Designing a minibinder against staphylococcal immunodominant antigen B

On immunodominant antigen B from Staphylococcus, this 90-residue minibinder covers a largely hydrophobic patch of beta strands, bordered by a helix and several loops. The binder's first strand pairs with a target strand, and its second helix lies across the patch. All structures and binding effects described here are computed estimates that await testing in the laboratory.

Target sequence, possibly one domain of the protein: MQLTFFTKSDSVSKSTFKKAHTSNEIIEDGKLGNNDGTYVKYATNNGFYTAFFDQNDNLMEITIGQ

Starting binder: GNVVFEITSKNRKILLLIARAVKSLGKVKIIKKSGGAIELVVPLSALPELFDVIDELVAENPDIDDDNVVLTPEEREEFEEIFEEGEEED

Here is the predicted structure of the unmutated complex.
């Protein structure tokens, strides 16, 4: 079960996004296959959410759920 | 700065629940979109708070992908009322 938040406007850089989330624990920070970009997985009280960044380190989407 | 997200779901109940939760934060704007979508205009400083709220909402509603959820008459009225304030498109 999962919700997806697609970005619609100005790009948010990976560094800017991570600075806004310093209070949340990073579970995983890795690369997507085939040089498709990167991701950061953050812990939540009931699970986690994952932010996906493109090849230019711009936020593409966030998923939350199990 | 702000980030703008779009959320699409066939489950209107989850969209209503997101809209309620986001409105209670008071930092996020909600914009109605056609086709069963909403947009959230989120200050970067509010991102952790937003996802903490959504985390609890998802945990409380394990059937968020279920398109068989039926809104009550009151929920349907609330759903339409919530989105009128954020309307700037189309």
């Amino acid at each position: 079960m999962q919700l997806t938040f697609f970005t619609k406007s100005d790009s948010v850089s990976k560094s800017t996004f991570k600075k806004a989330h310093t209070s949340n624990e990073i579970i995983e920070d890795g690369k997507l296959g085939n040089n498709d970009g990167t991701y950061v997985k953050y812990a939540t009280n009931n699970g986690f959410y994952t932010a996906f960044f493109d090849q230019n380190d711009n936020l593409m989407e966030i998923t939350i759920g199990q | 700065g702000n980030v703008v997200f779009e959320i699409t779901s066939k489950n209107r109940k989850i969209l209503l629940l997101i809209a309620r939760a986001v409105k209670s934060l008071g930092k996020v704007k909600i914009i109605k979109k056609s086709g069963g979508a909403i947009e959230l205009v989120v200050p970067l400083s509010a991102l952790p708070e937003l996802f903490d709220v959504i985390d609890e909402l998802v945990a409380e509603n394990p059937d968020i992908d279920d398109d068989n959820v039926v809104l009550t008459p009151e929920e349907r009225e609330e759903f339409e009322e919530i989105f009128e304030e954020g309307e700037e498109e189309d």

Each candidate is built on and compared with the parent sequence, meaning the best design so far.

1. What happens when the binder takes E6P, K33I, F51Y and E56I together? Predicted affinity is far lower, and the binder cannot be placed reliably. In the parent sequence, E6 pairs its backbone with target F6, while F51 rests against target F5, Y49 and I62. Proline lacks the amide hydrogen used in strand pairing, and tyrosine brings a hydroxyl to a hydrophobic site. Either could be responsible.

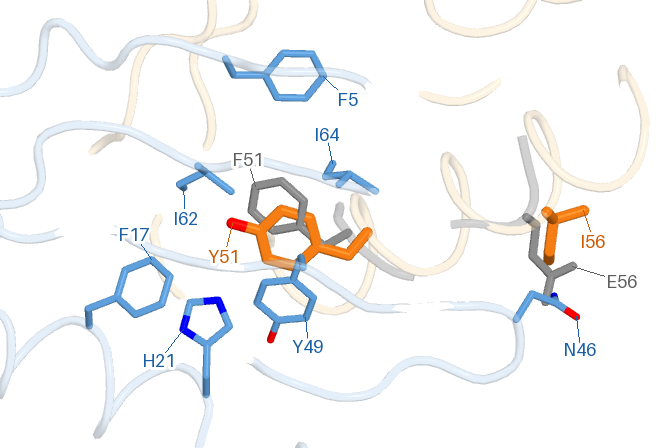
F51Y and E56I near target F5, N46, Y49 and I62, with old side chains gray, new ones orange and target residues blue. Throughout, dashed lines are the polar contacts of just the one model drawn; only those that persist from model to model count as bonds in the text.

2. How does D52G, in the second helix, fare? Predicted affinity is about the same. Neither aspartate nor glycine keeps a lasting contact with the target, so this design probably has little to lose there.

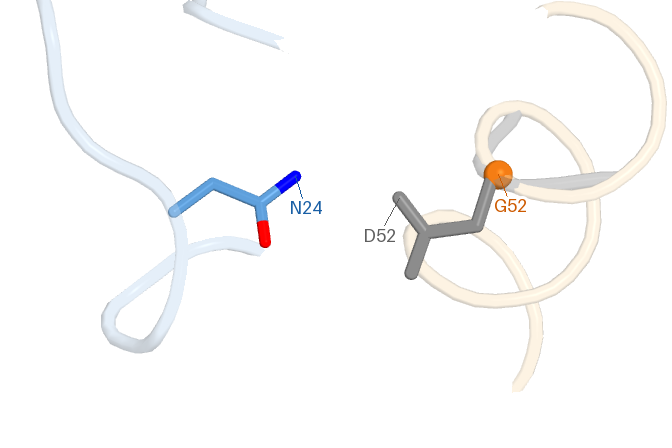
D52G beside target N24.

3. What comes of combining E6F, L47F, F51Q and I64L? The candidate underperforms badly in silico, and its position on the target is too uncertain to show new contacts. In the parent sequence, L47 leans on target F17 and H21, and F51 covers the hydrophobic strands. Crowding at the first site or a buried polar amide at the second may contribute.

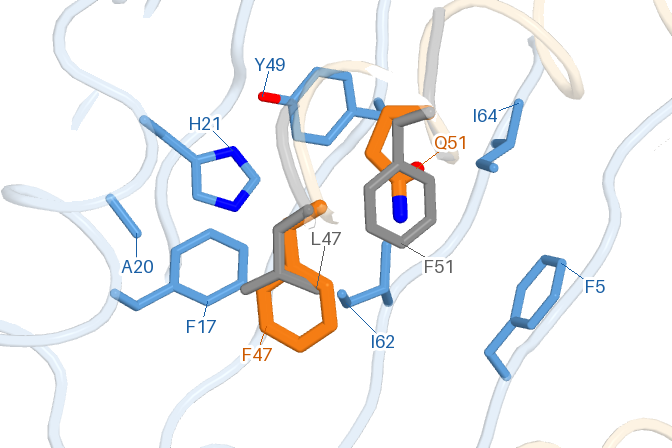
F51Q and L47F with target F17, H21, Y49 and I62.

4. What does F5W do in the binder's first strand? The candidate is predicted to bind more weakly. Tryptophan meets target F5, T7, L59 and I62 just as phenylalanine does, but binder L40 loses touch with target F5. The larger ring may disturb nearby packing in a space that is already well filled.

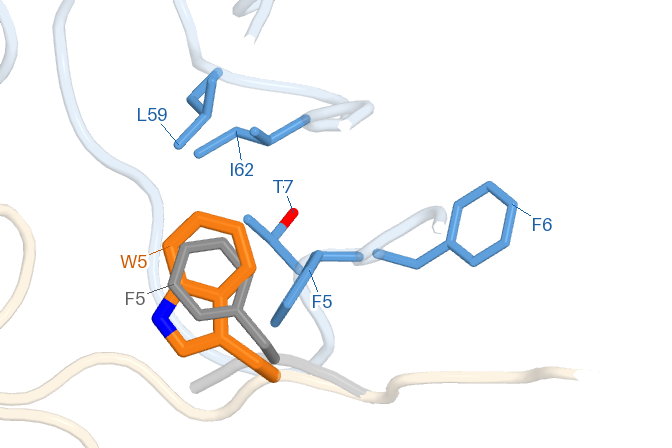
F5W among target F5, T7, L59 and I62.

5. And if F5W comes with E6L, I7L and E56D? Predicted affinity falls. Binder L6 keeps the backbone pairing but gives up the salt bridge to target K8, L7 reaches target L3, and D56 retains the hydrogen bond to target N46. Binder L40 again parts from target F5, which suggests the same problem with tryptophan.

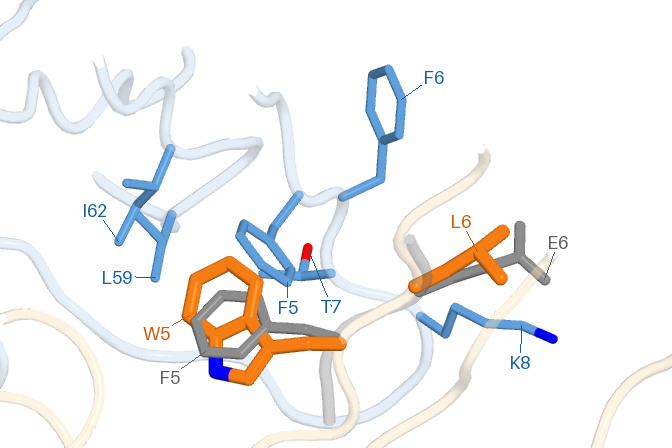
F5W and E6L with target F5, F6, T7 and K8.

6. Does K33Q, in the second strand, make a difference? Predicted affinity holds roughly level, and the starting binder remains the parent sequence. Neither side chain engages the target consistently, which probably explains the tolerance.

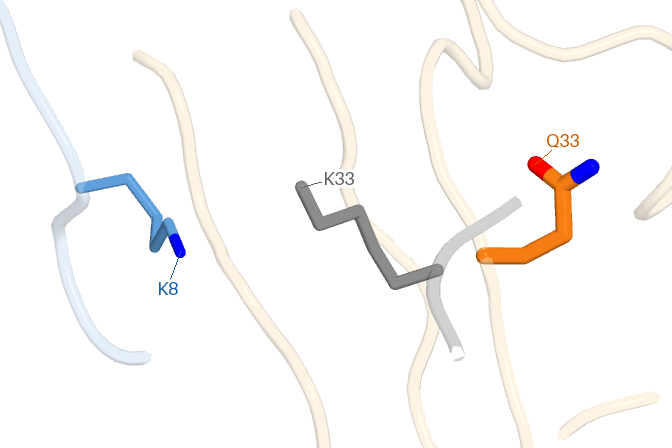
K33Q shown with target K8.

7. How does the second helix respond to L47T, P48S, D55A and V58I? The modelled interface improves, and this candidate becomes the parent sequence. Binder T47 trades leucine's packing against target F17 and H21 for a hydrogen bond to that histidine, which binder S48 still touches. A55 gives up hydrogen bonds to target T44 and N46. Where valine meets target M1, the larger I58 reaches target L3, I64 and G65, and binder F51 also gains target F17 and H21. Fuller hydrophobic packing may outweigh the lost bonds, though no single replacement can take the credit.

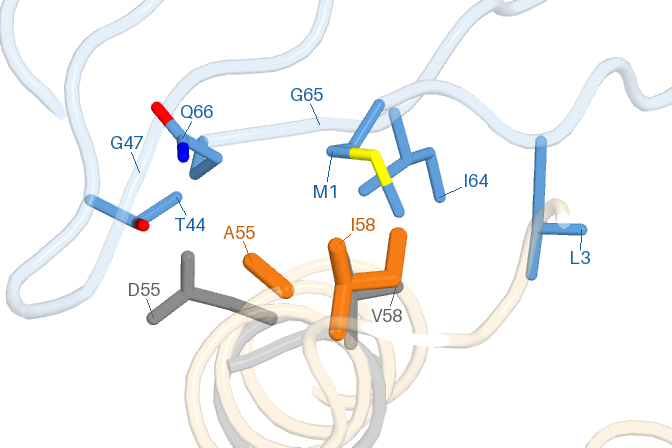
D55A and V58I near target L3, T44, I64 and G65.

8. What follows from L40M, S48H, F51W and I54L? Predicted affinity is lower. Binder M40 and L54 both meet target F5, but H48 only grazes target H21 and its surroundings. W51 hydrogen-bonds to that histidine and reaches target F5 while losing target F17. Binder D52 also loses the hydrogen bond it makes to target N24 in the parent sequence. The added bulk may seat the helix less well.

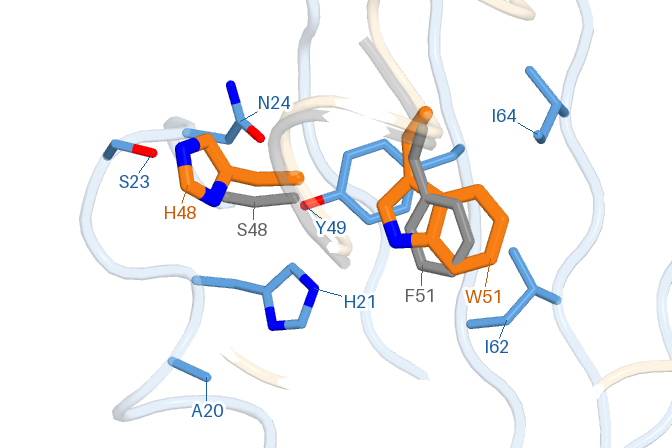
F51W and S48H with target H21, N24, Y49 and I62.

9. What is the effect of E6Y, F51V, I54D and P62N? The modelled interface deteriorates sharply, and the binder shifts on the target. The small V51 no longer reaches target F17, H21 or I62, while D54 leaves target F5 and puts a charge against target L3 and I64. Losing a ring and burying a carboxylate are both plausible costs.

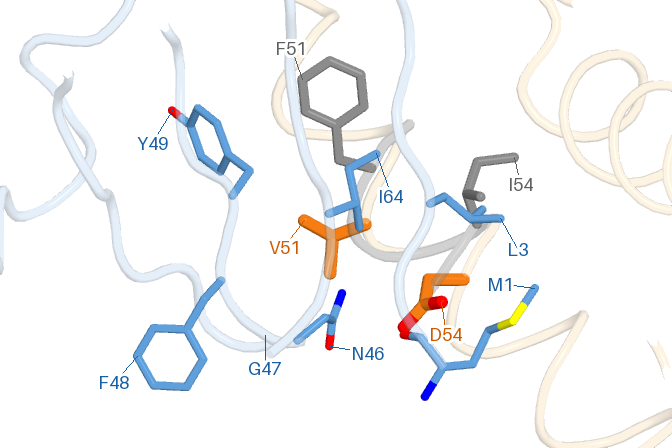
F51V and I54D near target L3, Y49 and I64, with the old binder laid onto the new pose.

10. Where do I54W, A55Q, P62I and I64F lead? This candidate is predicted to bind much more weakly. Binder Q55 gains hydrogen bonds to target T44 and the backbone of target F48, and W54 stays against target F5 and I64. However, binder F5 loses target L59 and binder F51 loses target F17, so the larger side chains may unsettle the central packing.

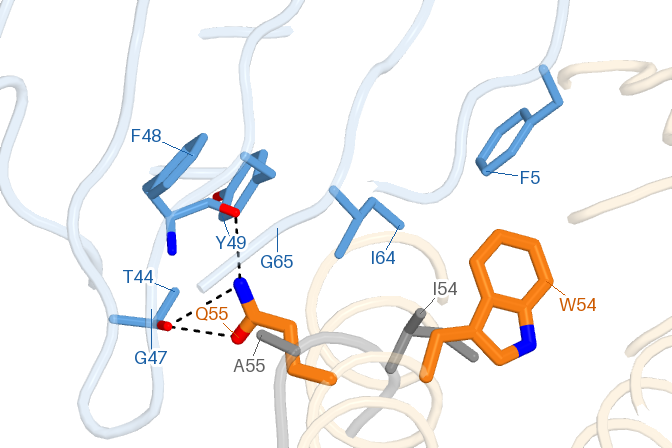
A55Q and I54W with target F5, T44, F48 and I64.

11. How do L40K, S48A, D52I and A59G perform together? Predicted affinity falls steeply. Binder K40 loses leucine's light touch on target F5, and I52 cannot hydrogen-bond to target N24, although the backbone of binder A48 now does. The first strand also loses contact with target V12 and L59. Lysine near a hydrophobic core and glycine in a helix might additionally destabilize the binder's fold.

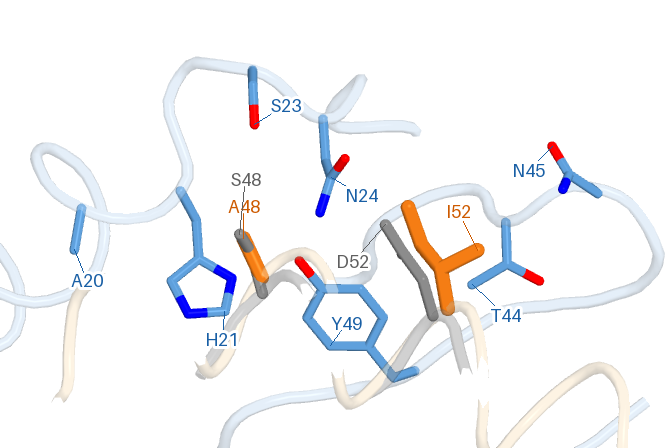
S48A and D52I near target H21, N24 and T44.

12. What about I64L alone, in a binder loop? Predicted affinity is essentially unchanged. Isoleucine lies against target M1 and L3, whereas leucine only brushes target M1, suggesting that this peripheral packing contributes little.

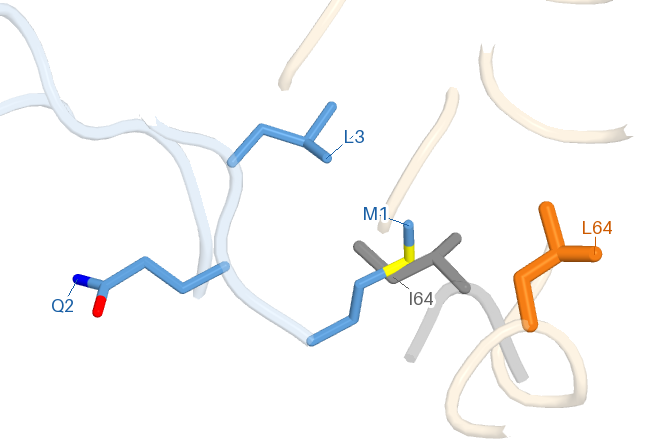
I64L beside target M1, Q2 and L3.

13. What does E6I bring to the first strand? The candidate performs on a par with the parent sequence in silico. Isoleucine preserves both the backbone hydrogen bond to target F6 and the contact with target K8. The pairing appears to matter more than the negative charge.

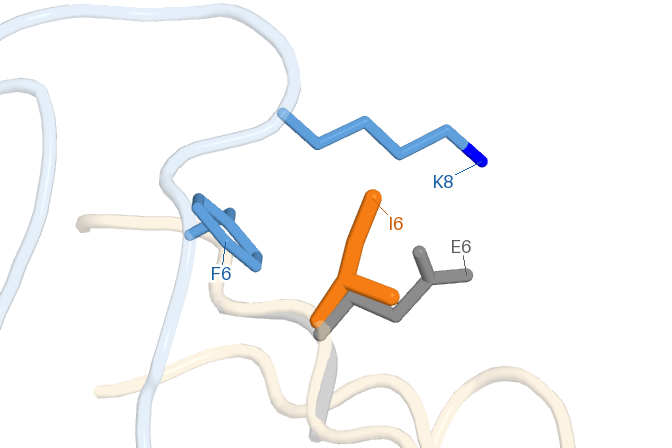
E6I with target F6 and K8.

14. How does the set E6K, S48D, E56A and D65N compare? It is predicted to bind about as tightly, and is not carried forward. Binder K6 leaves target K8 but still pairs with target F6, while D48 and A56 stay against target H21 and N46, respectively. These positions seem to accept charge changes, at least in combination.

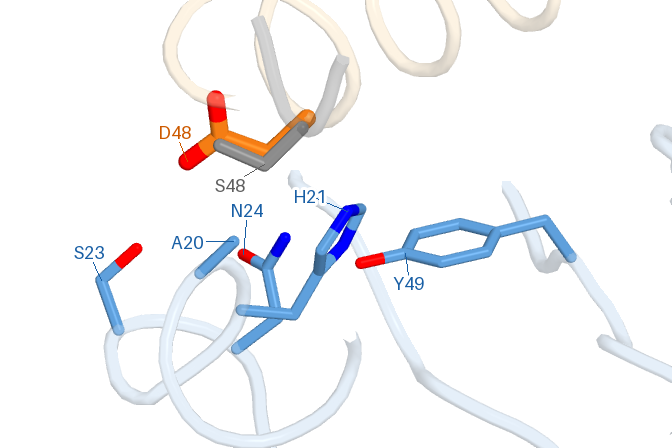
S48D near target H21, S23 and N24.

15. What happens with I14A, in the first helix? Predicted affinity rises, and the replacement joins the parent sequence. Isoleucine only skims target L3, and alanine makes no lasting contact, but binder I7 and I18 now settle against that leucine. Removing bulk may let these neighbours approach more closely.

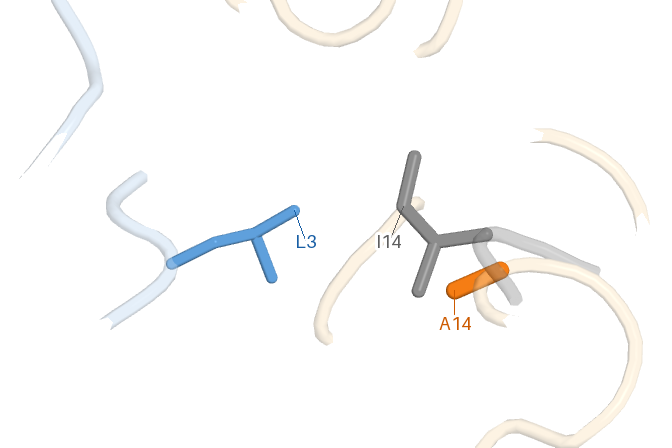
I14A beside target L3.

16. What results from V3F, E6L, E39P and F51L? The candidate underperforms by a wide margin in silico. Binder L6 pairs with target T4 instead of target F6, suggesting a slipped strand alignment, and L51 lacks phenylalanine's contacts with target F17 and H21. Proline may also distort the binder's third strand. These effects cannot be separated here.

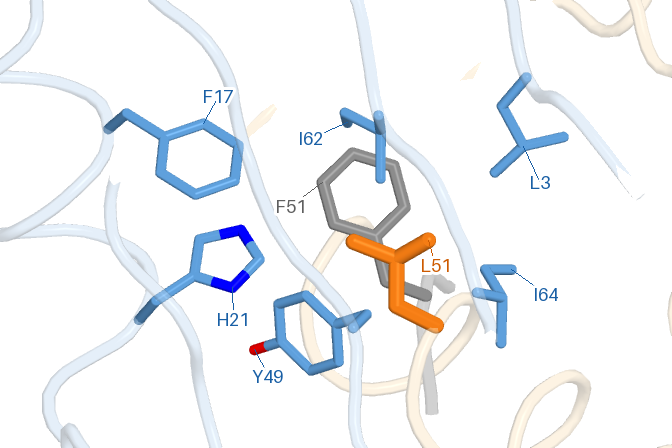
F51L among target F17, H21, Y49, I62 and I64.

17. How does I7A, in the first strand, turn out? The modelled interface deteriorates. Isoleucine spans target L3 and F5, but alanine reaches only the latter, and binder L40 loses its contact with that ring. The shorter side chain probably leaves hydrophobic space unfilled.

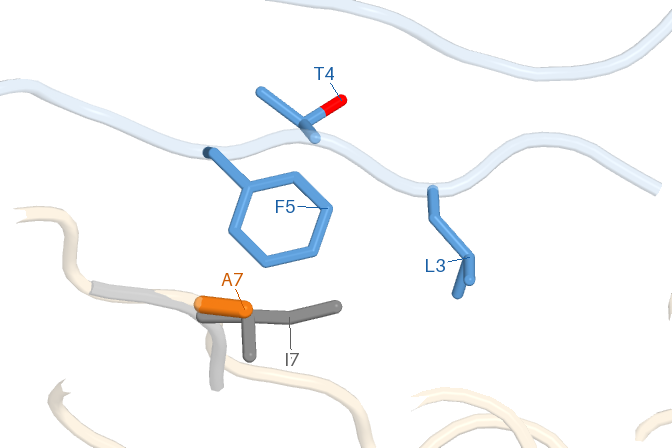
I7A with target L3, T4 and F5.

18. What does E56K do in the second helix? Predicted affinity stays about where it is, so the parent sequence is kept. Lysine rests against target N46 as glutamate does, and that neutral amide plausibly has little preference between the charges.

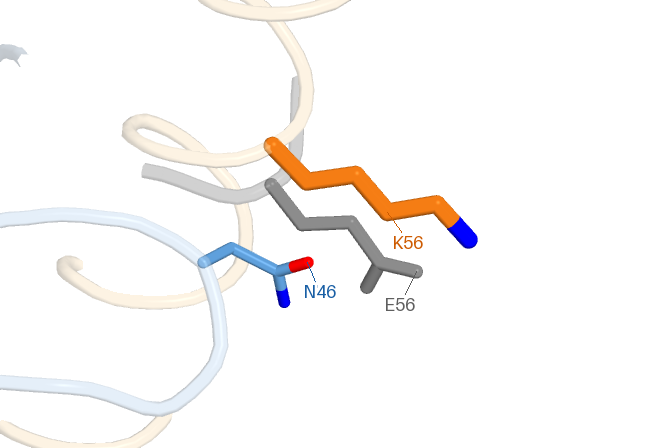
E56K beside target N46.

The best design overall is candidate 15, which carries I14A, L47T, P48S, D55A and V58I. It is predicted to bind more tightly than the starting binder, and its interface is modelled with confidence.

Final binder: GNVVFEITSKNRKALLLIARAVKSLGKVKIIKKSGGAIELVVPLSATSELFDVIAELIAENPDIDDDNVVLTPEEREEFEEIFEEGEEED

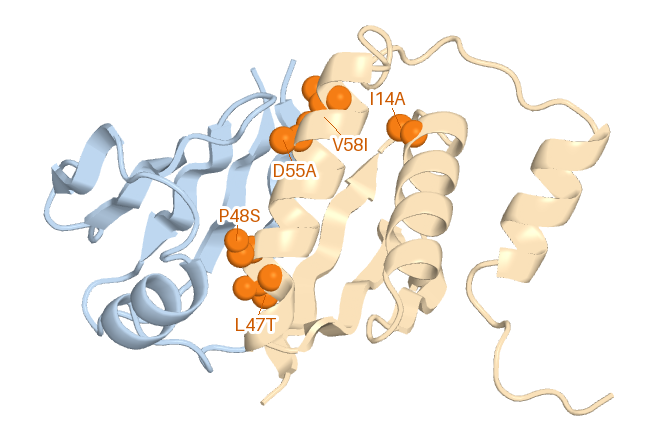
The whole final complex, with the target pale blue, the binder pale orange and side chains that differ from the start as orange spheres.

Against this target, the predictions favor a paired strand beside closely fitted hydrophobic side chains. The backbones of binder V4 and E6 pair with target K8 and F6, and position 6 also accepts isoleucine or, in combination, lysine. At binder position 5, phenylalanine suits the pocket of target F5, T7, L59 and I62 better than tryptophan does. At position 7, isoleucine covers target L3 and F5 better than alanine does, and a small residue at position 14 appears to help it.

In the second helix, the predictions favor F51 spanning target F17, H21, Y49, I62 and I64, with binder I54 and I58 extending the hydrophobic cover. Every candidate that replaces binder F51 or I54 underperforms in silico, though always with other replacements present. Binder T47, S48 and D52 offer short polar side chains to the rim formed by target H21, S23 and N24. The evidence for T47, S48, A55 and I58 supports them only as a group.

Binder positions 33, 56 and 64 tolerate the single replacements tried. The predictions argue against enlarging binder F5 or trimming I7. Less directly, they also argue against proline in the binder's strands, and against polar, oversized or undersized side chains at positions 51 and 54.